Student: How can an antibody grip a site that mixes greasy side chains, exposed strand backbone and scattered charges? The target is eukaryotic Sm protein F: MSFVPVNPKPFLQELIGKPALVRLKWGQEYQGTLQSVDSYMNIQLLNAVEWVNGEKTGDLGEIFIRCNNVLWISEKVPEEPEKNE

The starting antibody Fv is: VH: EVQLVESGGGLVQPDGSLRLSCAVSGYSISSGFLWNWIRQTPGKGLEWVASVFNSKYTYYNPSVKGRITISRDGSKNTFYLQMNSLRAEDTAVYYCAKIYGFFAGARFDVWGQGTLVTVSS VL: DIQLTQSPSSLSASVGDRVTITCRASKSLSEDGHNYLNWYQQKPGRAPKLLIYAADVLESGVPSRFSGSGSGTDFTLTISSLQPEDFATYYCQQLFSEAWTFGQGTKVEIK

Predicted structure:
């Protein structure tokens, strides 16, 4: 069956070692290096920086994010211009 | 800024073949995004056709499986839609589009302007 | 396939009016508090443009007069004060499962 998968695990594993952005349900964003994705799709970031409402709010280092809190995750590509709001 | 530009559309005979191209600028096509083709007709509206994530993962709408192949060429920063055994129902405007993100927040965030494919009867 | 049915198919409204468009899915698009439903705007001769993702999250650069709500099978796009540039067709779209599908569209005309 050639359906688009709803489970992103294989795609996330291809992103290990790359810069990533993660947005939580509540609007916090984390930028860091994707270090691991476990079998429950919990996410480990290294050198993580927290952003809230476009403002840097902390350098958190190593963090673990439970998958049920994640709204989206994506590779952080350097060429994307910042947008107001 | 990411931009996607389609080319390769035109008039084609039934049972013919055509290859569409989507040139990507602003990002490497090797970036961790799904790269997609979507088509639009007055009768069927918008219809997802195919997706590719790196050279390893390809996905197709069941309605086109076996006739259509998505592929990519990193050296040209371009991905393609090869269409074979074309039918009148394949007449549409074909868009390429990028999905940003995974999980519930995934969305088609950037689209090309479209290229028209007409299959004459 | 998950079918998405929009209502109304078309409407006419004046500048300044509040406009509401609904999208009904044949199957729930909700899981673990997340909604797999996006909204797009398309003007004649142009590609669709993303407005709202995850049912209620406004895409960056989209005017705040656009908002989304809903869960399960019933979703709503609202334009709080219609502007002349909002004349367009609006589509809902699901990314939940199976082949990704779009609603049939709602055409909004300015009186």
């Amino acid at each position: 069956m050639s359906f688009v998968p709803v489970n992103p695990k294989p795609f996330l594993q291809e992103l290990i070692g790359k810069p990533a952005l993660v947005r939580l349900k509540w609007g916090q964003e984390y930028q860091g290096t994707l270090q691991s994705v476990d079998s429950y799709m919990n996410i480990q970031l290294l050198n993580a920086v927290e952003w809230v409402n476009g403002e840097k709010t902390g350098d958190l280092g190593e963090i673990f994010i439970r998958c049920n809190n994640v709204l989206w995750i994506s590779e952080k590509v350097p060429e994307e211009p910042e947008k107001n709001e | 800024e990411v931009q996607l530009v389609e080319s390769g559309g035109g008039l084609v005979q039934p049972d013919g073949s055509l290859r569409l191209s989507c040139a990507v600028s602003g990002y490497s096509i090797s970036s961790g995004f799904l790269w997609n083709w979507i088509r639009q007709t007055p009768g069927k509206g918008l219809e997802w056709v195919a997706s590719v994530f790196n050279s390893k993962y390809t996905y197709y709408n069941p309605s086109v499986k076996g006739r259509i192949t998505i592929s990519r060429d990193g050296s040209k920063n371009t991905f393609y839609l090869q269409m074979n055994s074309l039918r009148a129902e394949d007449t549409a405007v074909y868009y390429c589009a990028k999905i940003y993100g995974f999980f519930a927040g995934a969305r088609f965030d950037v689209w090309g302007q479209g290229t028209l494919v007409t299959v004459s009867s | 396939d998950i079918q998405l049915t929009q209502s109304p198919s078309s409407l006419s409204a004046s500048v300044g009016d509040r406009v509401t468009i609904t999208c009904r899915a044949s199957k729930s698009l909700s899981e673990d508090g997340h909604n797999y439903l996006n909204w797009y705007q398309q003007k004649p001769g142009r590609a669709p443009k993303l407005l709202i993702y995850a049912a209620d999250v406004l895409e960056s650069g989209v005017p705040s007069r656009f908002s989304g709500s809903g869960s399960g099978t019933d979703f709503t796009l609202t334009i709080s004060s219609l502007q002349p540039e909002d004349f367009a067709t609006y589509y809902c779209q699901q990314l939940f499962s199976e082949a990704w599908t779009f609603g049939q569209g709602t055409k909004v005309e300015i009186k």

Tutor: It has to cover the nonpolar groups while giving buried polar atoms a partner. At the start, CDR-H3 hydrogen-bonds to the backbone of target L71 and I73, CDR-H2 lies against the helix bearing F11, and the light chain meets K25, L71 and W72. All structures and binding outcomes here are computed from modelled interfaces, not measured. H: and L: mark the heavy and light chains, each numbered sequentially, and target residues have no prefix. Each candidate is compared with the parent, the best design so far.

Student: Should L:V57->G be avoided?

Tutor: Yes, predicted binding drops sharply. This CDR-L2 valine only grazes R23 and L71, yet the glycine variant has no reliable pose. Such slight contacts don't explain the loss, though glycine may loosen the loop.

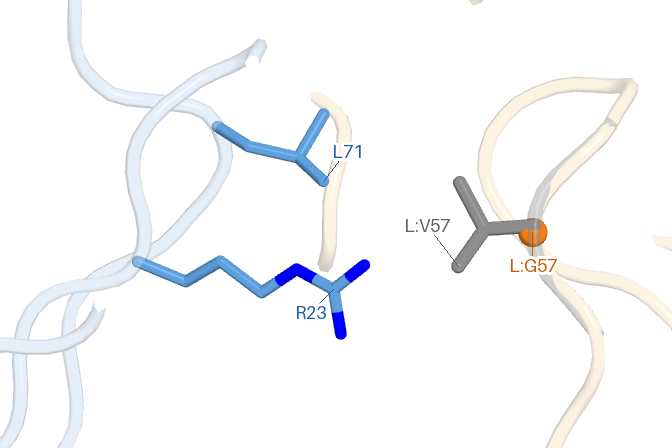
L:V57->G is laid onto the parent's pose near R23 and L71, with the old side chain gray, the new one orange and target residues blue. In every panel, a dashed line is a polar contact in that particular model; the discussion ignores those that don't recur across predictions.

Student: Is H:G101->T an improvement over the parent?

Tutor: No, it is predicted to be a large step backward. The CDR-H3 glycine brushes I73 and S74, and with threonine the complex cannot be placed confidently. A branched side chain may lack room there, or disfavor the backbone shape the loop needs.

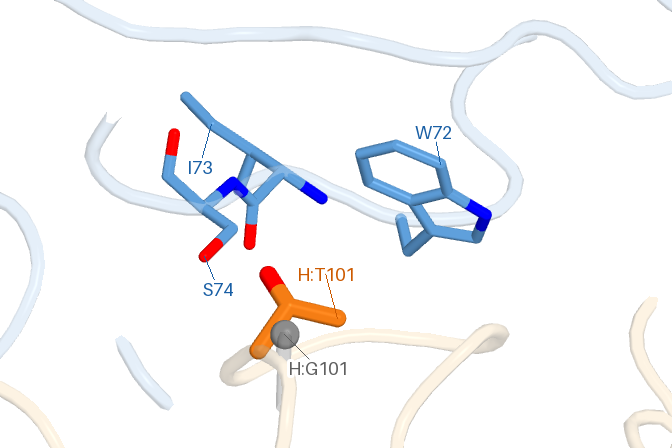
H:G101->T is laid onto the parent's pose beside W72, I73 and S74.

Student: Do H:Y27->W, H:Y59->F, L:D32->E and L:A54->G together strengthen the hold on the target?

Tutor: No, predicted binding gets much weaker. In the parent, H:Y27 rests on V77 and H:Y59 on P5 and F11, while L:D32 and L:A54 skim K25 and L71 respectively. No dependable pose emerges, and the blame can't be assigned to any one mutation.

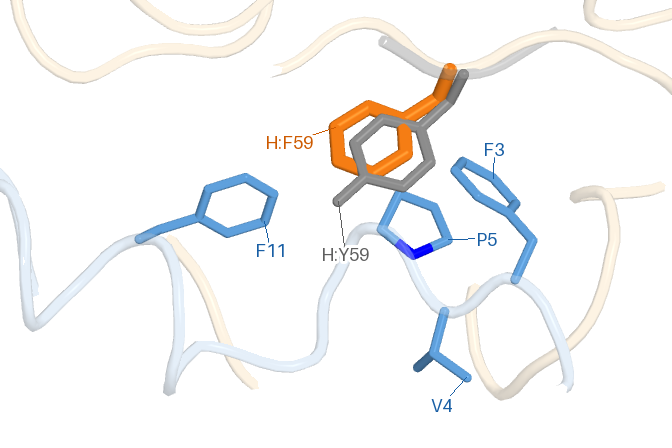
H:Y59->F is shown with F3, V4, P5 and F11.

Student: What does L:Y53->A do to the interaction?

Tutor: It loosens the modelled interaction. This framework tyrosine both packs against W72 and hydrogen-bonds to it, whereas alanine keeps no steady contact. L:H34 gains N68, but H:F33 loses V77. The methyl group is probably too short to replace the ring and its hydroxyl.

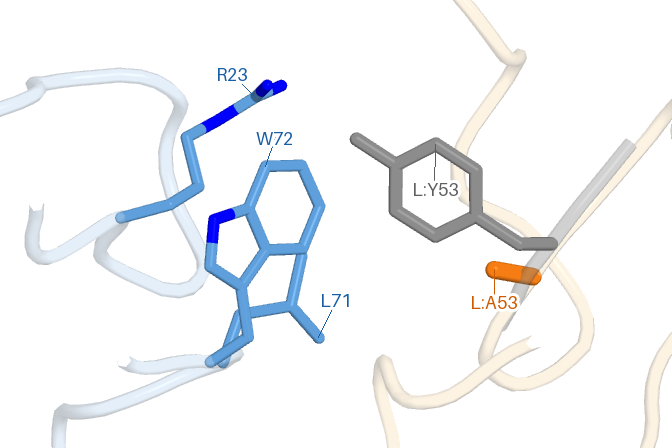
L:Y53->A is shown with R23, L71 and W72.

Student: Is the combination of H:S30->E, H:F53->V, H:Y57->A and H:Y59->F an improvement or a regression?

Tutor: A large predicted regression, with no trustworthy pose. H:S30 hardly reaches K18, but the CDR-H2 rings surround F11, with H:F53 also touching E14, H:Y57 touching P10 and H:Y59 touching P5. Shrinking H:F53 and H:Y57 plausibly strips away that cover, though neither mutation is isolated.

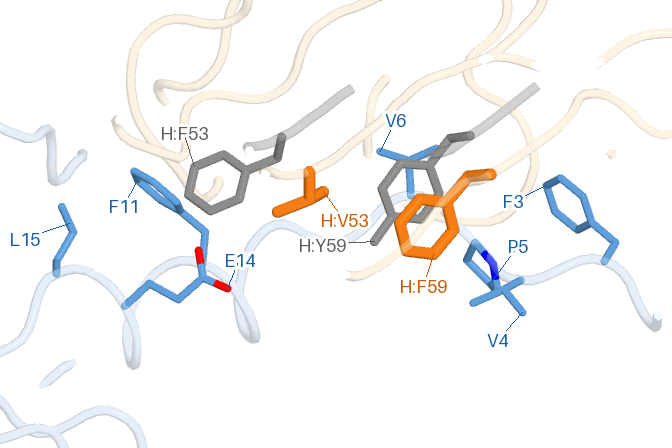
H:Y59->F and H:F53->V are shown with target residues including P5, F11 and E14.

Student: Should H:Y100->F be avoided?

Tutor: No, it boosts predicted binding, and this candidate becomes the parent. Either ring packs from CDR-H3 against W72 and S74, so the contacts alone don't explain the gain. The hydroxyl makes no evident bond to the target, and removing it may spare the cost of shedding its water.

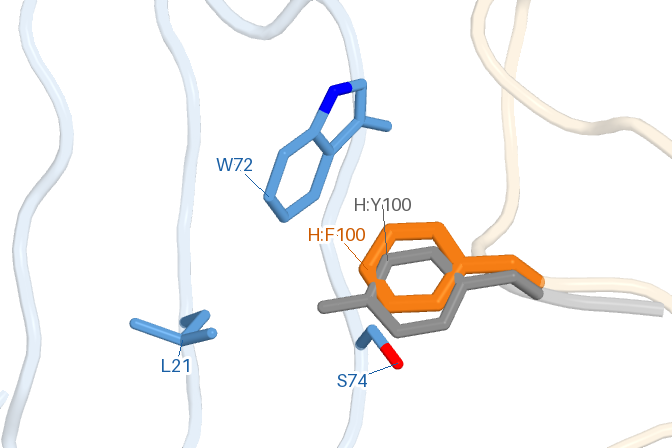
H:Y100->F is shown with L21, W72 and S74.

Student: Does a candidate with H:G32->F, H:F102->H, L:S97->D and L:W100->L improve on that parent?

Tutor: No, it is a big step backward in the prediction, and its pose is uncertain. In the parent, H:G32 bonds through its backbone to E75, L:W100 touches V6 and L:S97 has no steady contact. H:F102 nestles among P8, F11 and I73 and pairs with the I73 backbone. Polar histidine may suit that greasy spot poorly, but the other mutations could also be responsible.

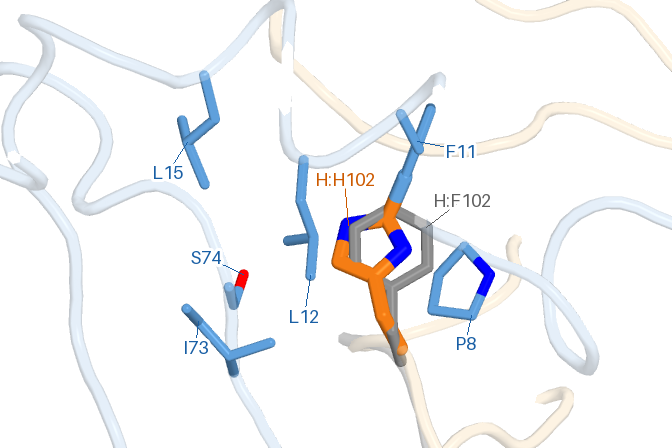
H:F102->H is shown with target residues including P8, F11, L12 and I73.

Student: Does L:E31->Y strengthen the hold?

Tutor: Yes, it strengthens predicted binding and is carried forward. Neither residue at this CDR-L1 position touches the target steadily, and L:W100 loses its contact with V6. The contacts leave the gain unexplained.

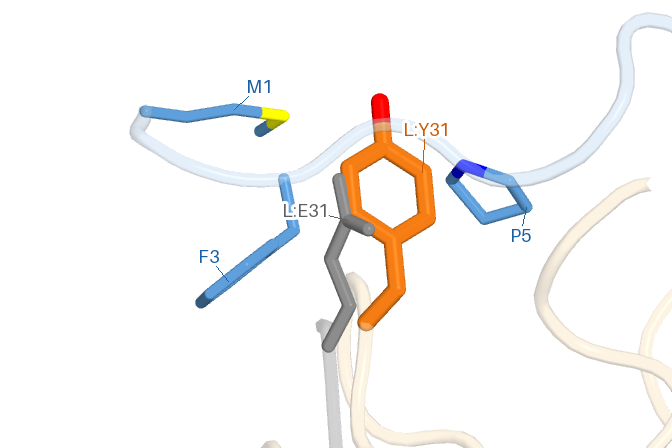
L:E31->Y is shown with M1, F3 and P5.

Student: Tell me what H:A104->L does to the interaction.

Tutor: It greatly loosens the predicted interaction. The CDR-H3 alanine makes a backbone-to-backbone hydrogen bond with L71, and the leucine variant yields no convincing pose. Backbone pairing needs a close approach, which the bulkier side chain probably obstructs.

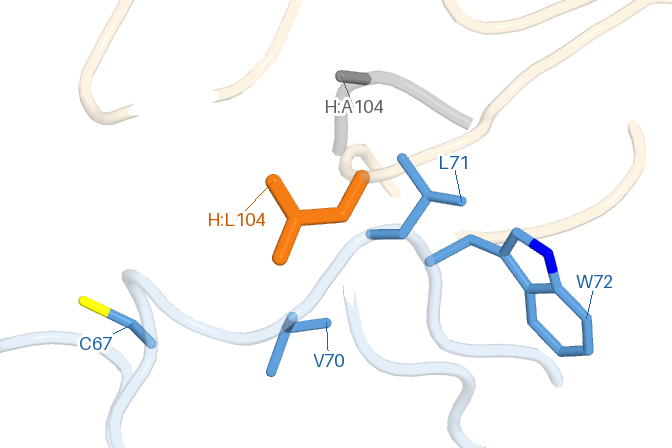
H:A104->L is laid onto the parent's pose near C67, V70, L71 and W72.

Student: Are H:G32->R and H:F100->K together an improvement or a regression?

Tutor: A regression, as modelled. The CDR-H1 arginine keeps glycine's backbone bond to E75, packs against E14, L15 and E75, and forms a salt bridge with E14, but sits near the like charge of K18. H:K100 still touches W72 and S74, now without a ring.

Elsewhere H:Y59 gains P5, while H:K56 loses its E14 bridge, H:F102 loses L12 and H:A104 loses its bond to L71. The new salt bridge thus replaces an old one, and either mutation could account for the decline.

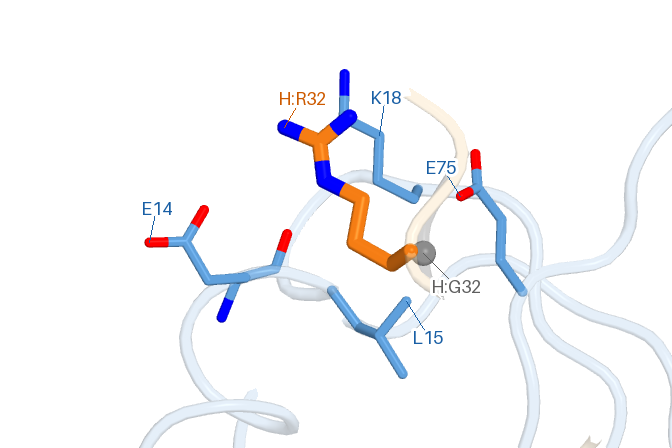
H:G32->R is shown with E14, L15, K18 and E75.

Student: Should the set H:Y57->I, H:F103->M, H:G105->H and H:R107->W be avoided?

Tutor: Yes, expected binding falls steeply and no clear pose remains. The parent's H:Y57 covers P10 and F11, H:F103 sits among P8, L12, M41, V70 and I73, H:G105 pairs with the L71 backbone, and H:R107 grazes W72. Lost rings or crowding along the strand could each do harm.

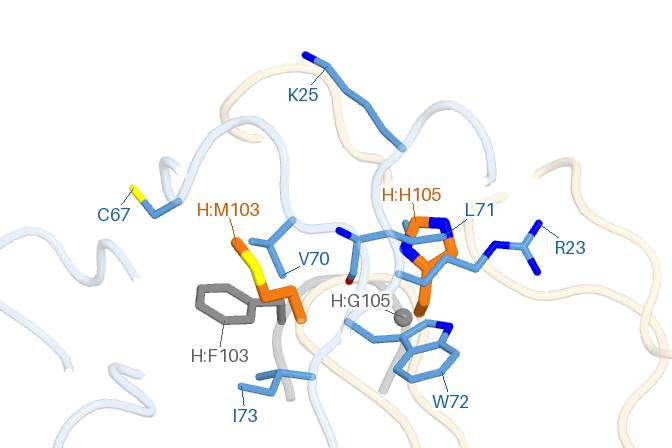
H:F103->M and H:G105->H are laid onto the parent's pose near residues including V70, L71, W72 and I73.

Student: Is the candidate with H:S31->Q, H:G32->S, L:D32->N and L:Y53->F better than the parent?

Tutor: No, it is a predicted step backward. H:S32 retains the E75 backbone bond and adds packing on L15 and hydrogen bonds to K18 and E75. H:Q31 still skims E75 but no longer V77, L:N32 touches N68 as the aspartate does, and H:F102 gains F3.

L:F53 packs on L71 and W72 but lacks the hydrogen bond to W72. Alanine there loses it too, so that bond may matter, although this candidate doesn't isolate it.

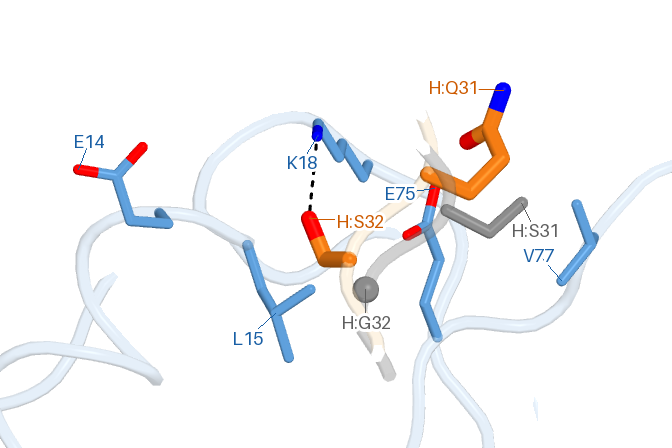
H:G32->S and H:S31->Q are shown with E14, L15, K18, E75 and V77.

Student: Do H:G32->K and L:H34->F strengthen the hold?

Tutor: Yes, computed binding strengthens, and both mutations enter the parent. The lysine keeps the E75 backbone bond, lies along E14, L15, K18 and E75, and forms a salt bridge with E14. In CDR-L1, phenylalanine gives up histidine's hydrogen bonds to the N68 and V70 backbone, packing against those residues as well as K25 and L71.

H:K56 loses its E14 bridge and H:F102 loses L12. Arginine at H:32 makes the same new bridge in a losing candidate, so the bridge is no guarantee, and the credit stays with the pair.

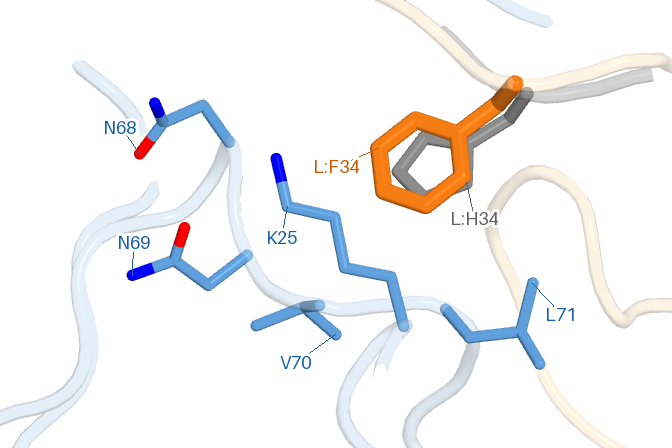
L:H34->F is shown with K25, N68, N69, V70 and L71.

Student: What does H:F103->I do to the interaction?

Tutor: It loosens it, by prediction. The parent's ring reaches L12, M41, V70 and I73, while isoleucine touches only P8 and V70. Being hydrophobic seems insufficient here, as the pocket appears to need phenylalanine's reach and shape.

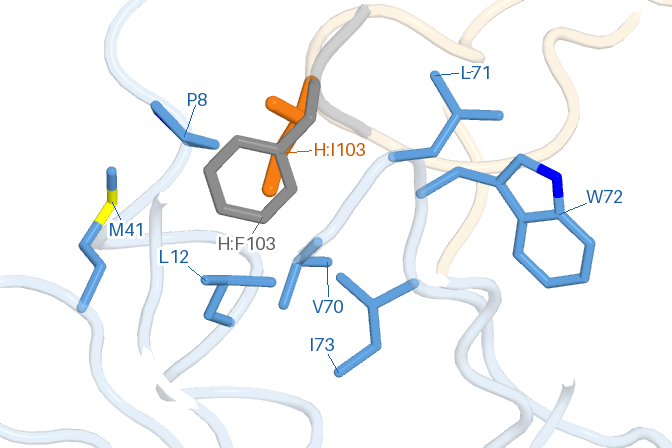
H:F103->I is shown with target residues including P8, L12, M41, V70 and I73.

Student: Do H:F103->Y, L:Y31->F, L:F34->D and L:Y36->F amount to an improvement or a regression?

Tutor: A severe predicted regression, without a credible pose. In the parent, L:Y36 touches V4 and L:Y31 has no steady partner. The candidate adds a hydroxyl to the ring occupying the greasy H:F103 pocket, and a charge where L:F34 covers V70 and L71. Both could be costly to bury, but their effects can't be separated from the rest.

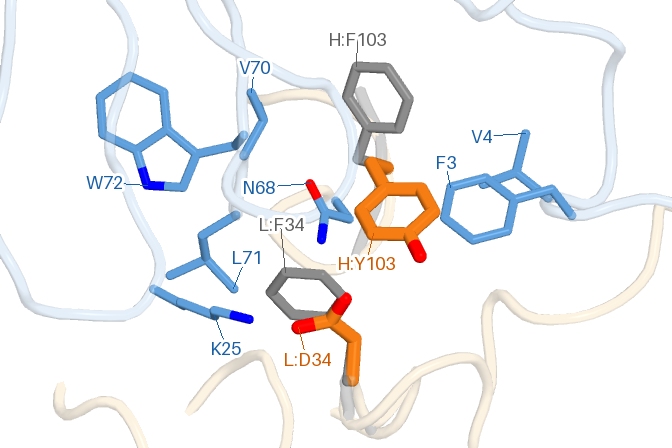
H:F103->Y and L:F34->D are laid onto the parent's pose near residues including K25, N68, V70 and L71.

Student: Should H:G101->N with L:Y31->W, L:F34->W and L:Y53->P be avoided?

Tutor: Yes, modelled binding drops heavily and the pose is unresolved. H:G101 again acquires a side chain beside I73 and S74, and proline removes the ring and hydroxyl that meet W72. Both echo earlier losses from single mutations. Tryptophan may also crowd K25 and L71 at L:34, while L:31 has no steady contact to lose.

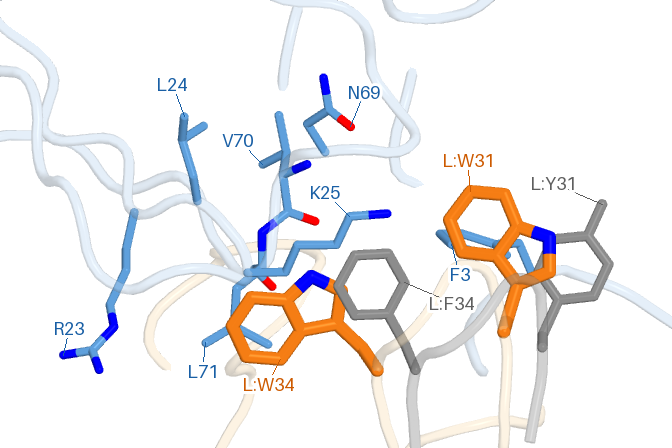
L:F34->W and L:Y31->W are laid onto the parent's pose near residues including F3, K25, V70 and L71.

Student: Is H:I29->V with H:S30->N an improvement over the parent?

Tutor: No, it is predicted to be on par, so the parent stays. Neither CDR-H1 position holds a steady target contact before or after. L:Y53 picks up L71 without apparent benefit.

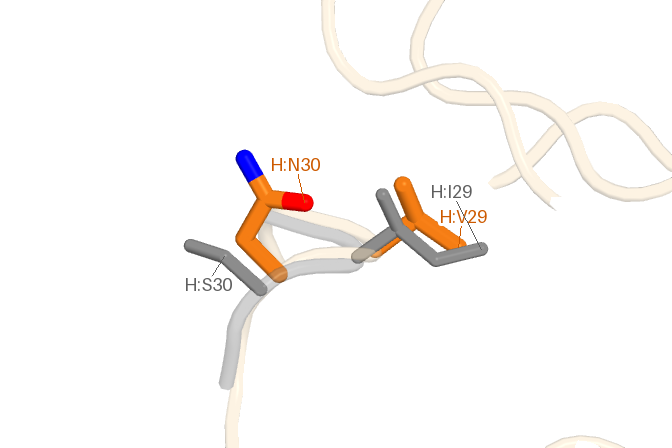
H:I29->V and H:S30->N are shown, with no target residue close enough to draw.

Student: Do H:T58->I, H:I99->L, L:L29->I and L:F96->L strengthen the hold?

Tutor: Yes, they strengthen predicted binding, and all are kept. In CDR-L3, L:L96 packs on V6, whereas phenylalanine only brushes S2, F3 and V4. H:I58 newly grazes M1, and H:99 and L:29 remain without steady contacts.

H:Y59 gains V4 and P5, and H:Y60 pairs with the S2 backbone. Meanwhile L:L95 and L:W100 lose P5, and H:K32 loses K18. The target's N-terminal tail seems to settle differently, though no single mutation can claim the gain.

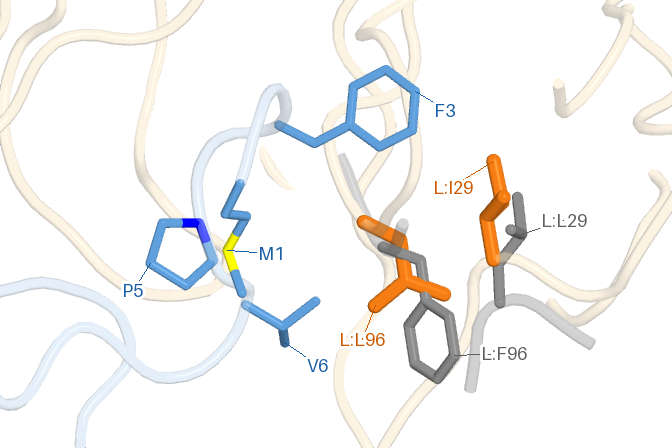
L:F96->L and L:L29->I are shown with M1, F3, P5 and V6.

Student: Which design is best overall?

Tutor: That last candidate, which has a confidently modelled interface and is predicted to bind far better than the start. It carries H:G32->K, H:T58->I, H:I99->L, H:Y100->F, L:L29->I, L:E31->Y, L:H34->F and L:F96->L.

Its sequence is: VH: EVQLVESGGGLVQPDGSLRLSCAVSGYSISSKFLWNWIRQTPGKGLEWVASVFNSKYIYYNPSVKGRITISRDGSKNTFYLQMNSLRAEDTAVYYCAKLFGFFAGARFDVWGQGTLVTVSS VL: DIQLTQSPSSLSASVGDRVTITCRASKSISYDGFNYLNWYQQKPGRAPKLLIYAADVLESGVPSRFSGSGSGTDFTLTISSLQPEDFATYYCQQLLSEAWTFGQGTKVEIK

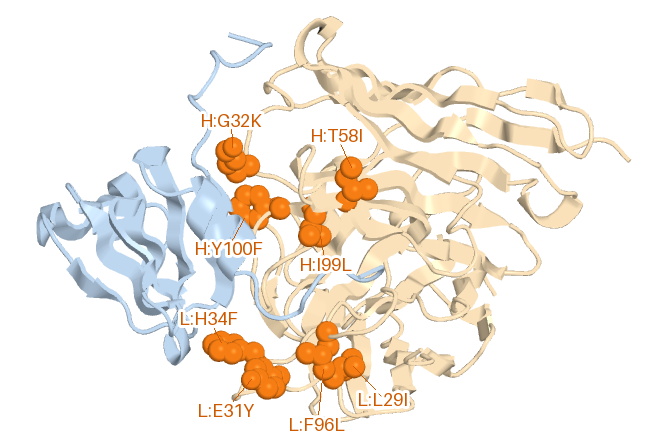
The final complex is shown with the target pale blue, the binder pale orange and side chains that differ from the start as orange spheres.

Student: So what does this target want from a binder?

Tutor: The predictions favor a CDR-H3 that pairs with the backbone of L71 and I73, staying small at H:G101 and H:A104. Its phenylalanines supply the packing: H:F100 on W72 and S74, H:F102 on P8, F11 and I73, and H:F103 in the pocket lined by L12, M41 and V70.

Around that core, they favor tyrosine at L:53 for W72, valine over glycine at L:57, and tyrosine over glutamate at L:31. Support for the CDR-H2 rings around F11, H:K32 by E14, L:F34 over V70 and L71, and L:L96 on V6 comes only from combined mutations.

Avoid crowding the paired backbone, shrinking H:F103 or L:Y53 and, more tentatively, putting polar groups into the greasy patches.